Target sequence, HTH HARE-type domain-containing protein from Paenibacillus: MTKVTQTQAVIEAMKQKGGYATLKELYVDVRQVEGVEWKTKTPDATIRRIVQNQKYFFKIRAGLWGLNEMKDSLPLEVIENNESNK

Starting antibody Fv, with heavy and light chains each numbered sequentially: VH: EVQLLESGGGVVQPGGSLRLSCAASGFTFSEYAMNWVRQAPGRGLEWVSAINHDGDSTYYADSVKGRFTISRDNSKNTLYLQMNSLRAEDTAVYYCAKDKYGKEDSDVGNYFGYWGQGTLVTVSS VL: DIVMTQSPLSLPVTPGEPASISCRSSQSLEEDPDVQLLDWYLQKPGQSPQLLIYLASNRDSGVPDRFSGSGSGTDFTLKISRVEAEDVGVYYCMQSYGDSSTFGQGTRLEIK

Predicted structure:
């Protein structure tokens, strides 16, 4: 069957969390996505690198990341807090 | 601001030992993976070792496995490299380097956003 | 260990002209189609290295847009669209795919 890429697994995990997640949440949830295979011995580091891809993700604040495609549906206070909650 | 300051370099005979230290400030040290990278005189960069935020996971280049031990003391904001059985090819400037986005992680990553000034180790017979 | 091979090793460039540096790995650095575990560093004379590009194509904060990275799998390229005097130094690619990271040999960029 069609493989789920590691980037797609991060996207899927974020979608299930409402379009944003902490790195700590992603470290757990992304590895549970069906159809994805992890070859690396450092999956947390790989997830951190994946969220740096500005094509799909944006940084809300340190340790909190958002999904570009759902940015308009995120709670306004989450988006607007990046200056005050840094 | 992030500051990393290496110390403990010097001249040592082959087979000898040295312990390098890296004093960290300007960030919450205990939340970040740390690395050692070295550069032999007139040569390129070589990654040496990595340690995750709480010290549970360590990684080594094949060239140093069994001889070098990376460690950290999060209460002192200090990274260490114990170097045993030193060889001439270990002569280098040793840098400590901070993972830029290692906050809240439980493993190591190699994404060196911040580097110290380095400390020189010379192994000379 | 994954071997990283850079070319050229010495790159004299006339100011204002483009420069291109190649990096080839002994095995694929593709963790995922959009995740290429390849970074670029610059070491200016007398300084510690600094990160330029991460995940093959993303510029680090503060890096001028004249720097760009591209490539996938085993073949990667760093380009400078218009070389300036401040770009002098040694450029390194580095892989973080394996348990051990490894750097290329370095490319010394000089103004001619």

All structures and binding outcomes described here were computed, and none was tested experimentally.

## Round 1

Heavy D99->R and heavy D107->E, both in CDR-H3, decreased predicted affinity relative to the starting design, the first reference. Heavy D99 had formed a salt bridge with target R48, while heavy D107 had hydrogen-bonded to the backbone of target D44 and A45. The variant could not be placed reliably. Charge repulsion between the new arginine and target R48 was a plausible but unconfirmed cause.

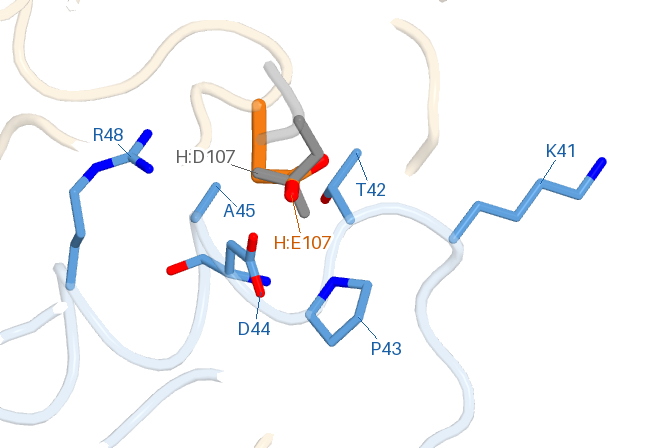
Heavy D107->E overlaid on the reference pose near target T42, D44 and A45, with the old side chain gray, the new one orange and target residues blue. Here and below, any dashes link polar atoms that lie close in one sampled model; only those that persist from model to model count as bonds in the text.

## Round 2

With heavy Y111->L (CDR-H3) and light L55->P (CDR-L2), computed binding went down. Heavy Y111 had only grazed target R49, whereas light L55 had packed against it. No dependable pose emerged. Proline may have distorted the loop, although its effect could not be separated from that of the leucine.

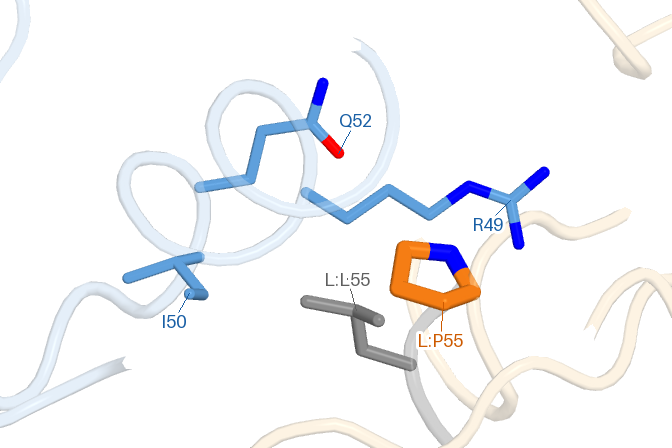
Light L55->P near target R49, I50 and Q52.

## Round 3

Heavy Y101->R (CDR-H3) with light P33->A (CDR-L1) was computed to be unfavorable. Heavy Y101 had rested against target Q52, and light P33 had made marginal contact with target T5. The variant's placement was uncertain, but arginine may have been a poor substitute for an aromatic ring near this basic surface.

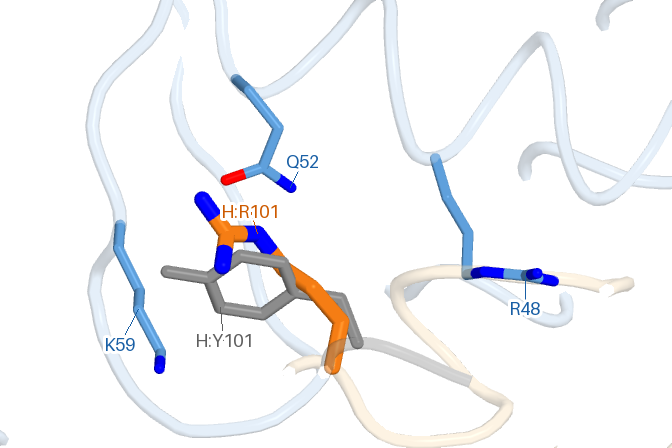
Heavy Y101->R overlaid on the reference pose near target R48, Q52 and K59.

## Round 4

Heavy G109->D (CDR-H3) and light D99->Y (CDR-L3) greatly increased predicted affinity, and this variant became the reference. Where glycine had scarcely reached target A45 and R48, heavy D109 formed a salt bridge with R48. Light D99 had paired with target K41, but the tyrosine made no stable contact.

The pose also shifted. Heavy D99 and D105 lost their salt bridges to target R48, heavy D105 left target Y27 and paired with target K59, and heavy E104 and D105 packed against target A62. This rearrangement probably contributed to the gain, which could not be assigned to either mutation alone.

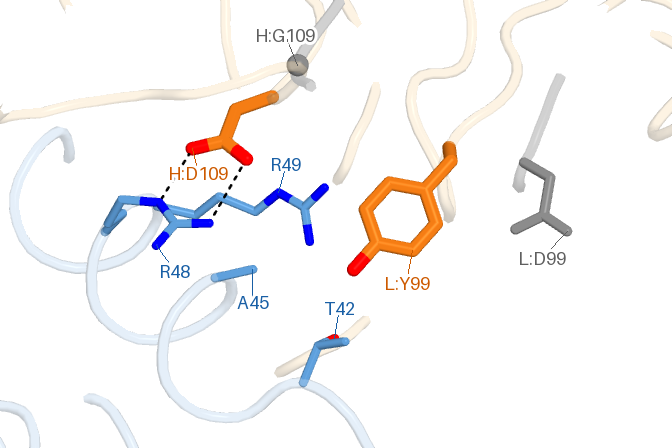
Heavy G109->D and light D99->Y, with the old binder overlaid on the new pose and target T42, A45, R48 and R49 drawn.

## Round 5

Predicted binding was weaker with light E31->L (CDR-L1) and light N58->I (CDR-L2). Leucine still packed against target T46, and its backbone bonded to target Q6, but it lacked the glutamate's hydrogen bond to T46 and salt bridge to target R49. Isoleucine lay against target N53, giving up the asparagine's hydrogen bond to the target Q54 backbone. Light R59 also lost its bond to Q54. Nonpolar side chains appeared ill suited to these polar partners.

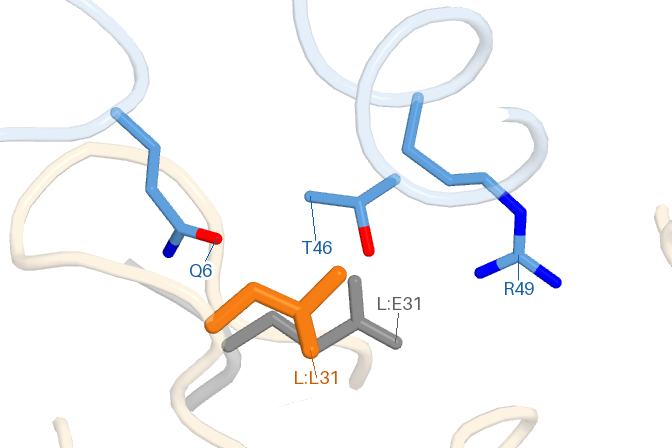
Light E31->L near target Q6, T46 and R49.

## Round 6

Heavy D105->S together with light N58->Q gave lower predicted affinity. Besides pairing with target K59, heavy D105 had hydrogen-bonded to target W65 and the G63 backbone. In a shifted pose, serine instead contacted target Y27, D44 and R48. The longer glutamine lost target Q54 and merely brushed N53, suggesting that length mattered there as well as polarity.

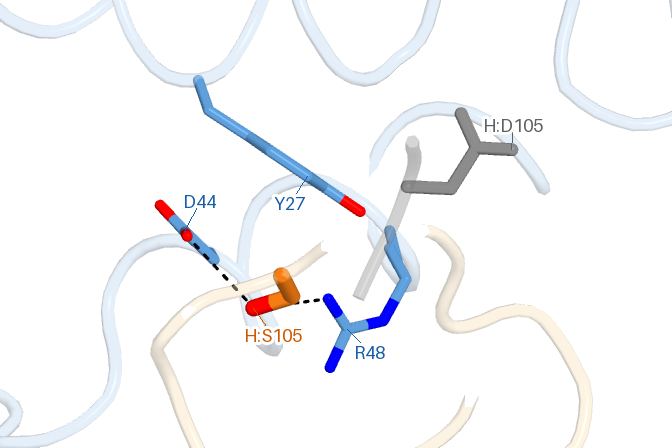
Heavy D105->S near target Y27, D44 and R48, with the old binder overlaid on the new pose.

## Round 7

Computed binding went down sharply with heavy Y101->H and heavy D105->I, and no reliable pose was obtained. In the reference, heavy Y101 packed against target Q52, K59 and W65, and heavy D105 engaged the same patch. Shrinking the ring while removing the carboxylate probably undermined this part of the interface.

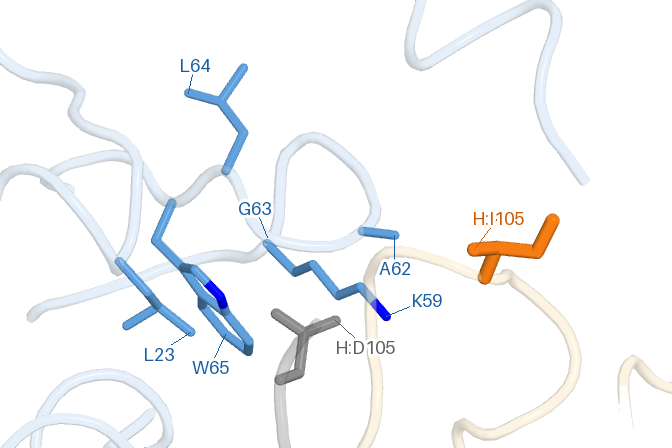
Heavy D105->I overlaid on the reference pose near target K59, A62, G63 and W65.

## Round 8

Light N58->I and light R59->N, neighbors in CDR-L2, were computed to be unfavorable together. Both original residues had hydrogen-bonded to target Q54. Isoleucine again settled on target N53, and the new asparagine had no lasting contact. New hydrogen bonds from light Y54 to target Q52 and light S96 to target R49 apparently did not compensate.

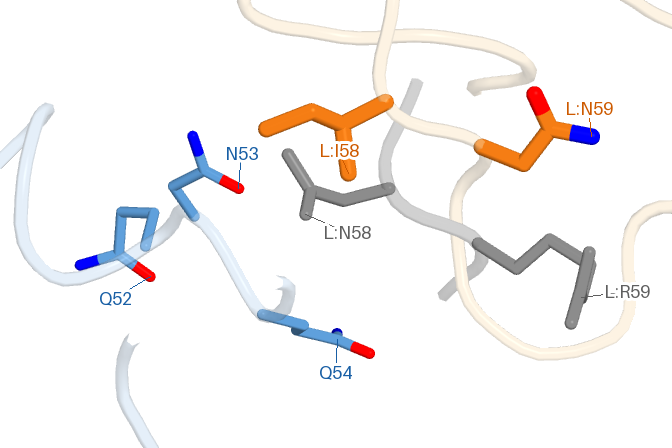
Light N58->I and light R59->N near target Q52, N53 and Q54.

## Round 9

For heavy Y111->T with light N58->L, predicted affinity was much lower. The original residues had hydrogen-bonded to target Q52 and Q54, respectively. Threonine may have been too short to preserve its bond, and leucine had no polar group to offer, but the pose was too uncertain to show this.

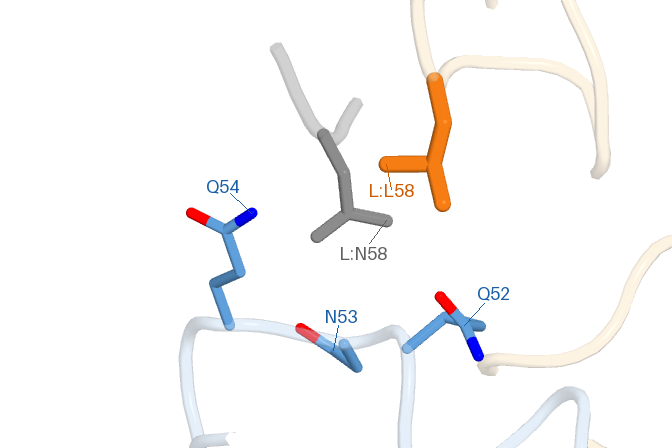
Light N58->L near target Q52, N53 and Q54.

## Round 10

Light D34->T (CDR-L1) and light R59->S decreased predicted affinity. Threonine hydrogen-bonded to target T7 but lost the aspartate's packing against target Y56 and its backbone bond to target N53. Nearby, light D32 and P33 stopped packing against target Q6 and T5. Serine retained the backbone bond to target Q54, so a looser CDR-L1 was the likelier explanation.

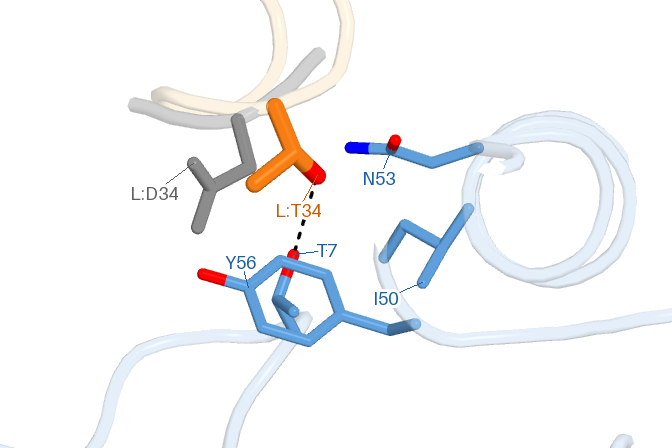
Light D34->T near target T7, N53 and Y56.

## Round 11

Predicted binding was far weaker after light D34->G and the framework mutation light Y54->N. Glycine removed the side chain that had rested on target T7 and Y56. Asparagine replaced a tyrosine that had packed against target Q52 and hydrogen-bonded to target Q54. Lost packing was a plausible cause, though the variant had no trustworthy pose.

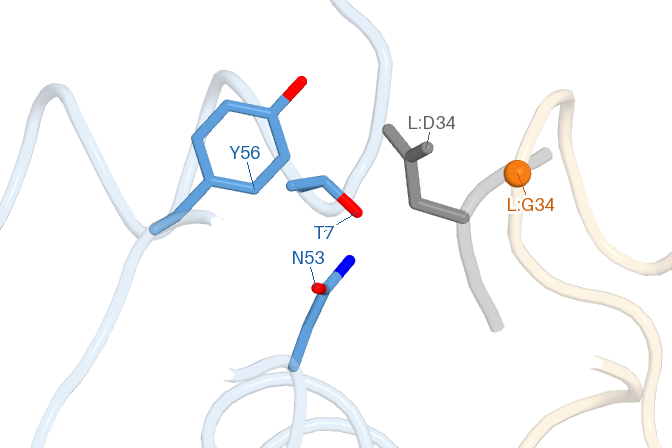
Light D34->G near target T7, N53 and Y56.

## Round 12

Computed binding went up with heavy Y101->W and heavy Y111->Q, and both were carried into the new reference. Tryptophan kept the packing against target Q52, K59 and W65 and added a hydrogen bond to Q52. Glutamine preserved the bond that heavy Y111 had made to target Q52, suggesting that this position needed polar reach more than a ring.

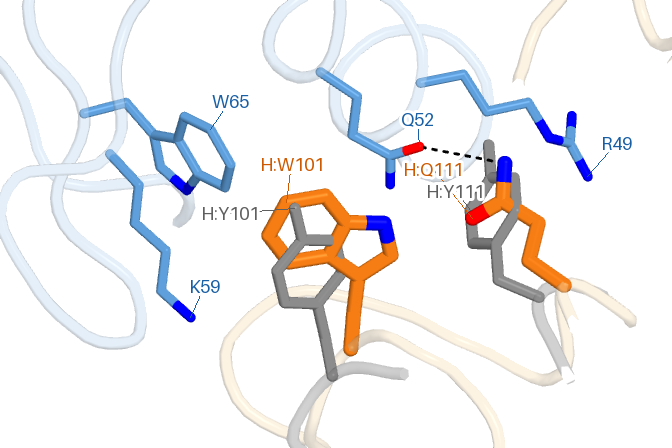
Heavy Y101->W and heavy Y111->Q near target R49, Q52, K59 and W65.

## Round 13

The reversion heavy W101->Y, combined with light N58->L, was computed to be strongly unfavorable. The pose shifted, and tyrosine held on to target Q52 but no longer packed against K59 or W65. Leucine traded target Q54 for N53, and light E31 lost target T46. The result was consistent with a benefit from the larger ring, but every tested replacement of light N58 had also accompanied a decline.

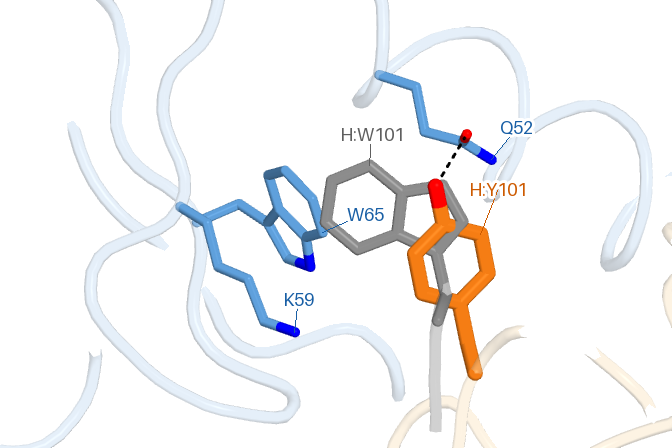
Heavy W101->Y near target Q52, K59 and W65.

## Round 14

Predicted affinity decreased substantially with heavy D105->I and light L55->Q. Isoleucine packed against target Q52 and W65 but lost the salt bridge to target K59 and the hydrogen bonds to G63 and W65. Glutamine exchanged the leucine's packing on target R49 and Q52 for hydrogen bonds to them. As in rounds 6 and 7, removal of the heavy D105 carboxylate was a likely contributor.

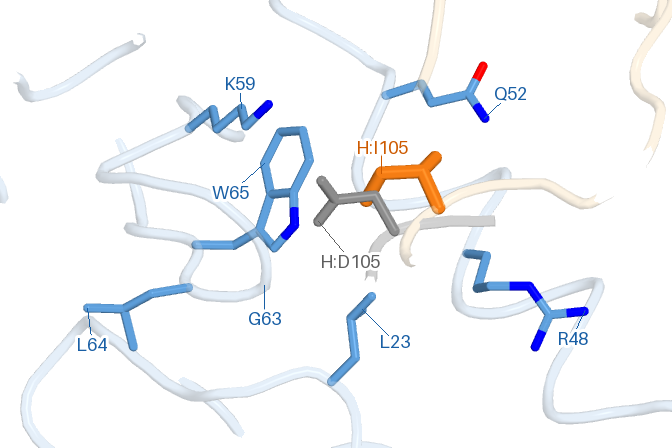
Heavy D105->I near target Q52, K59, G63 and W65.

## Round 15

Heavy G102->E (CDR-H3) and light R59->G gave stronger predicted binding, and both were retained. Heavy G102 had made no persistent contact, whereas glutamate formed a salt bridge with target K59 and packed against A62, despite lying near the like-charged target E83. Light G59 kept the backbone bond to target Q54, which therefore did not require the arginine side chain. Heavy D105 gained a backbone bond to target Q52, while light L55 stopped packing against it. The new charge pair plausibly drove the gain, although it was not tested alone.

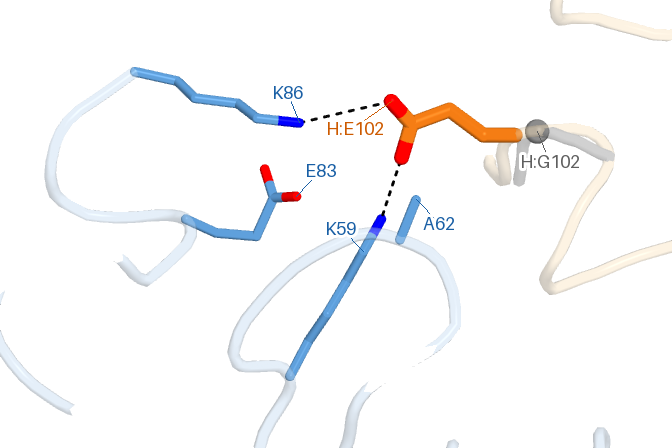
Heavy G102->E near target K59, A62 and E83.

## Final design and target preferences

The round 15 variant was the best overall, with a confidently modelled interface and much higher predicted affinity than the starting design. It carried heavy Y101->W, G102->E, G109->D and Y111->Q, and light R59->G and D99->Y.

Final sequence: VH: EVQLLESGGGVVQPGGSLRLSCAASGFTFSEYAMNWVRQAPGRGLEWVSAINHDGDSTYYADSVKGRFTISRDNSKNTLYLQMNSLRAEDTAVYYCAKDKWEKEDSDVDNQFGYWGQGTLVTVSS VL: DIVMTQSPLSLPVTPGEPASISCRSSQSLEEDPDVQLLDWYLQKPGQSPQLLIYLASNGDSGVPDRFSGSGSGTDFTLKISRVEAEDVGVYYCMQSYGYSSTFGQGTRLEIK

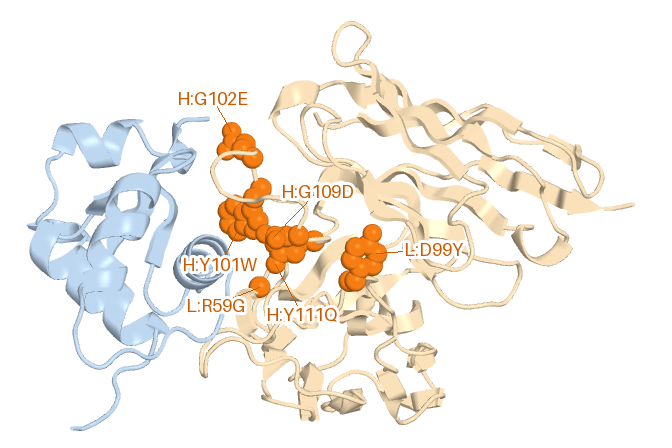
The final complex, with the target pale blue, the binder pale orange and side chains that differ from the start as orange spheres.

Because mutations were always paired, preferences at single positions remained inferences. The predictions favored acidic side chains facing the target's basic residues: heavy E102 and D105 at target K59, and light E31 and heavy D109 at target R49, which D109 engaged in place of R48 in the final model. They also favored a large aromatic residue at heavy 101, spanning target Q52, K59 and W65, and a long polar side chain at heavy 111.

On the light chain, the favored arrangement kept D32 hydrogen-bonded to target Q6 and T7, D34 against target T7 and Y56, and nonpolar V35 and L37 against target R49. Light Y54 and N58 supplied hydrogen bonds to target Q54, while light 59 contributed through its backbone.

The predictions argued against removing the carboxylates of heavy D105, light E31 or light D34, introducing arginine at heavy 99 or 101, shrinking the rings at heavy 101 or light 54, and replacing light L55. At light 58, they favored keeping asparagine over either a hydrophobic residue or a longer amide.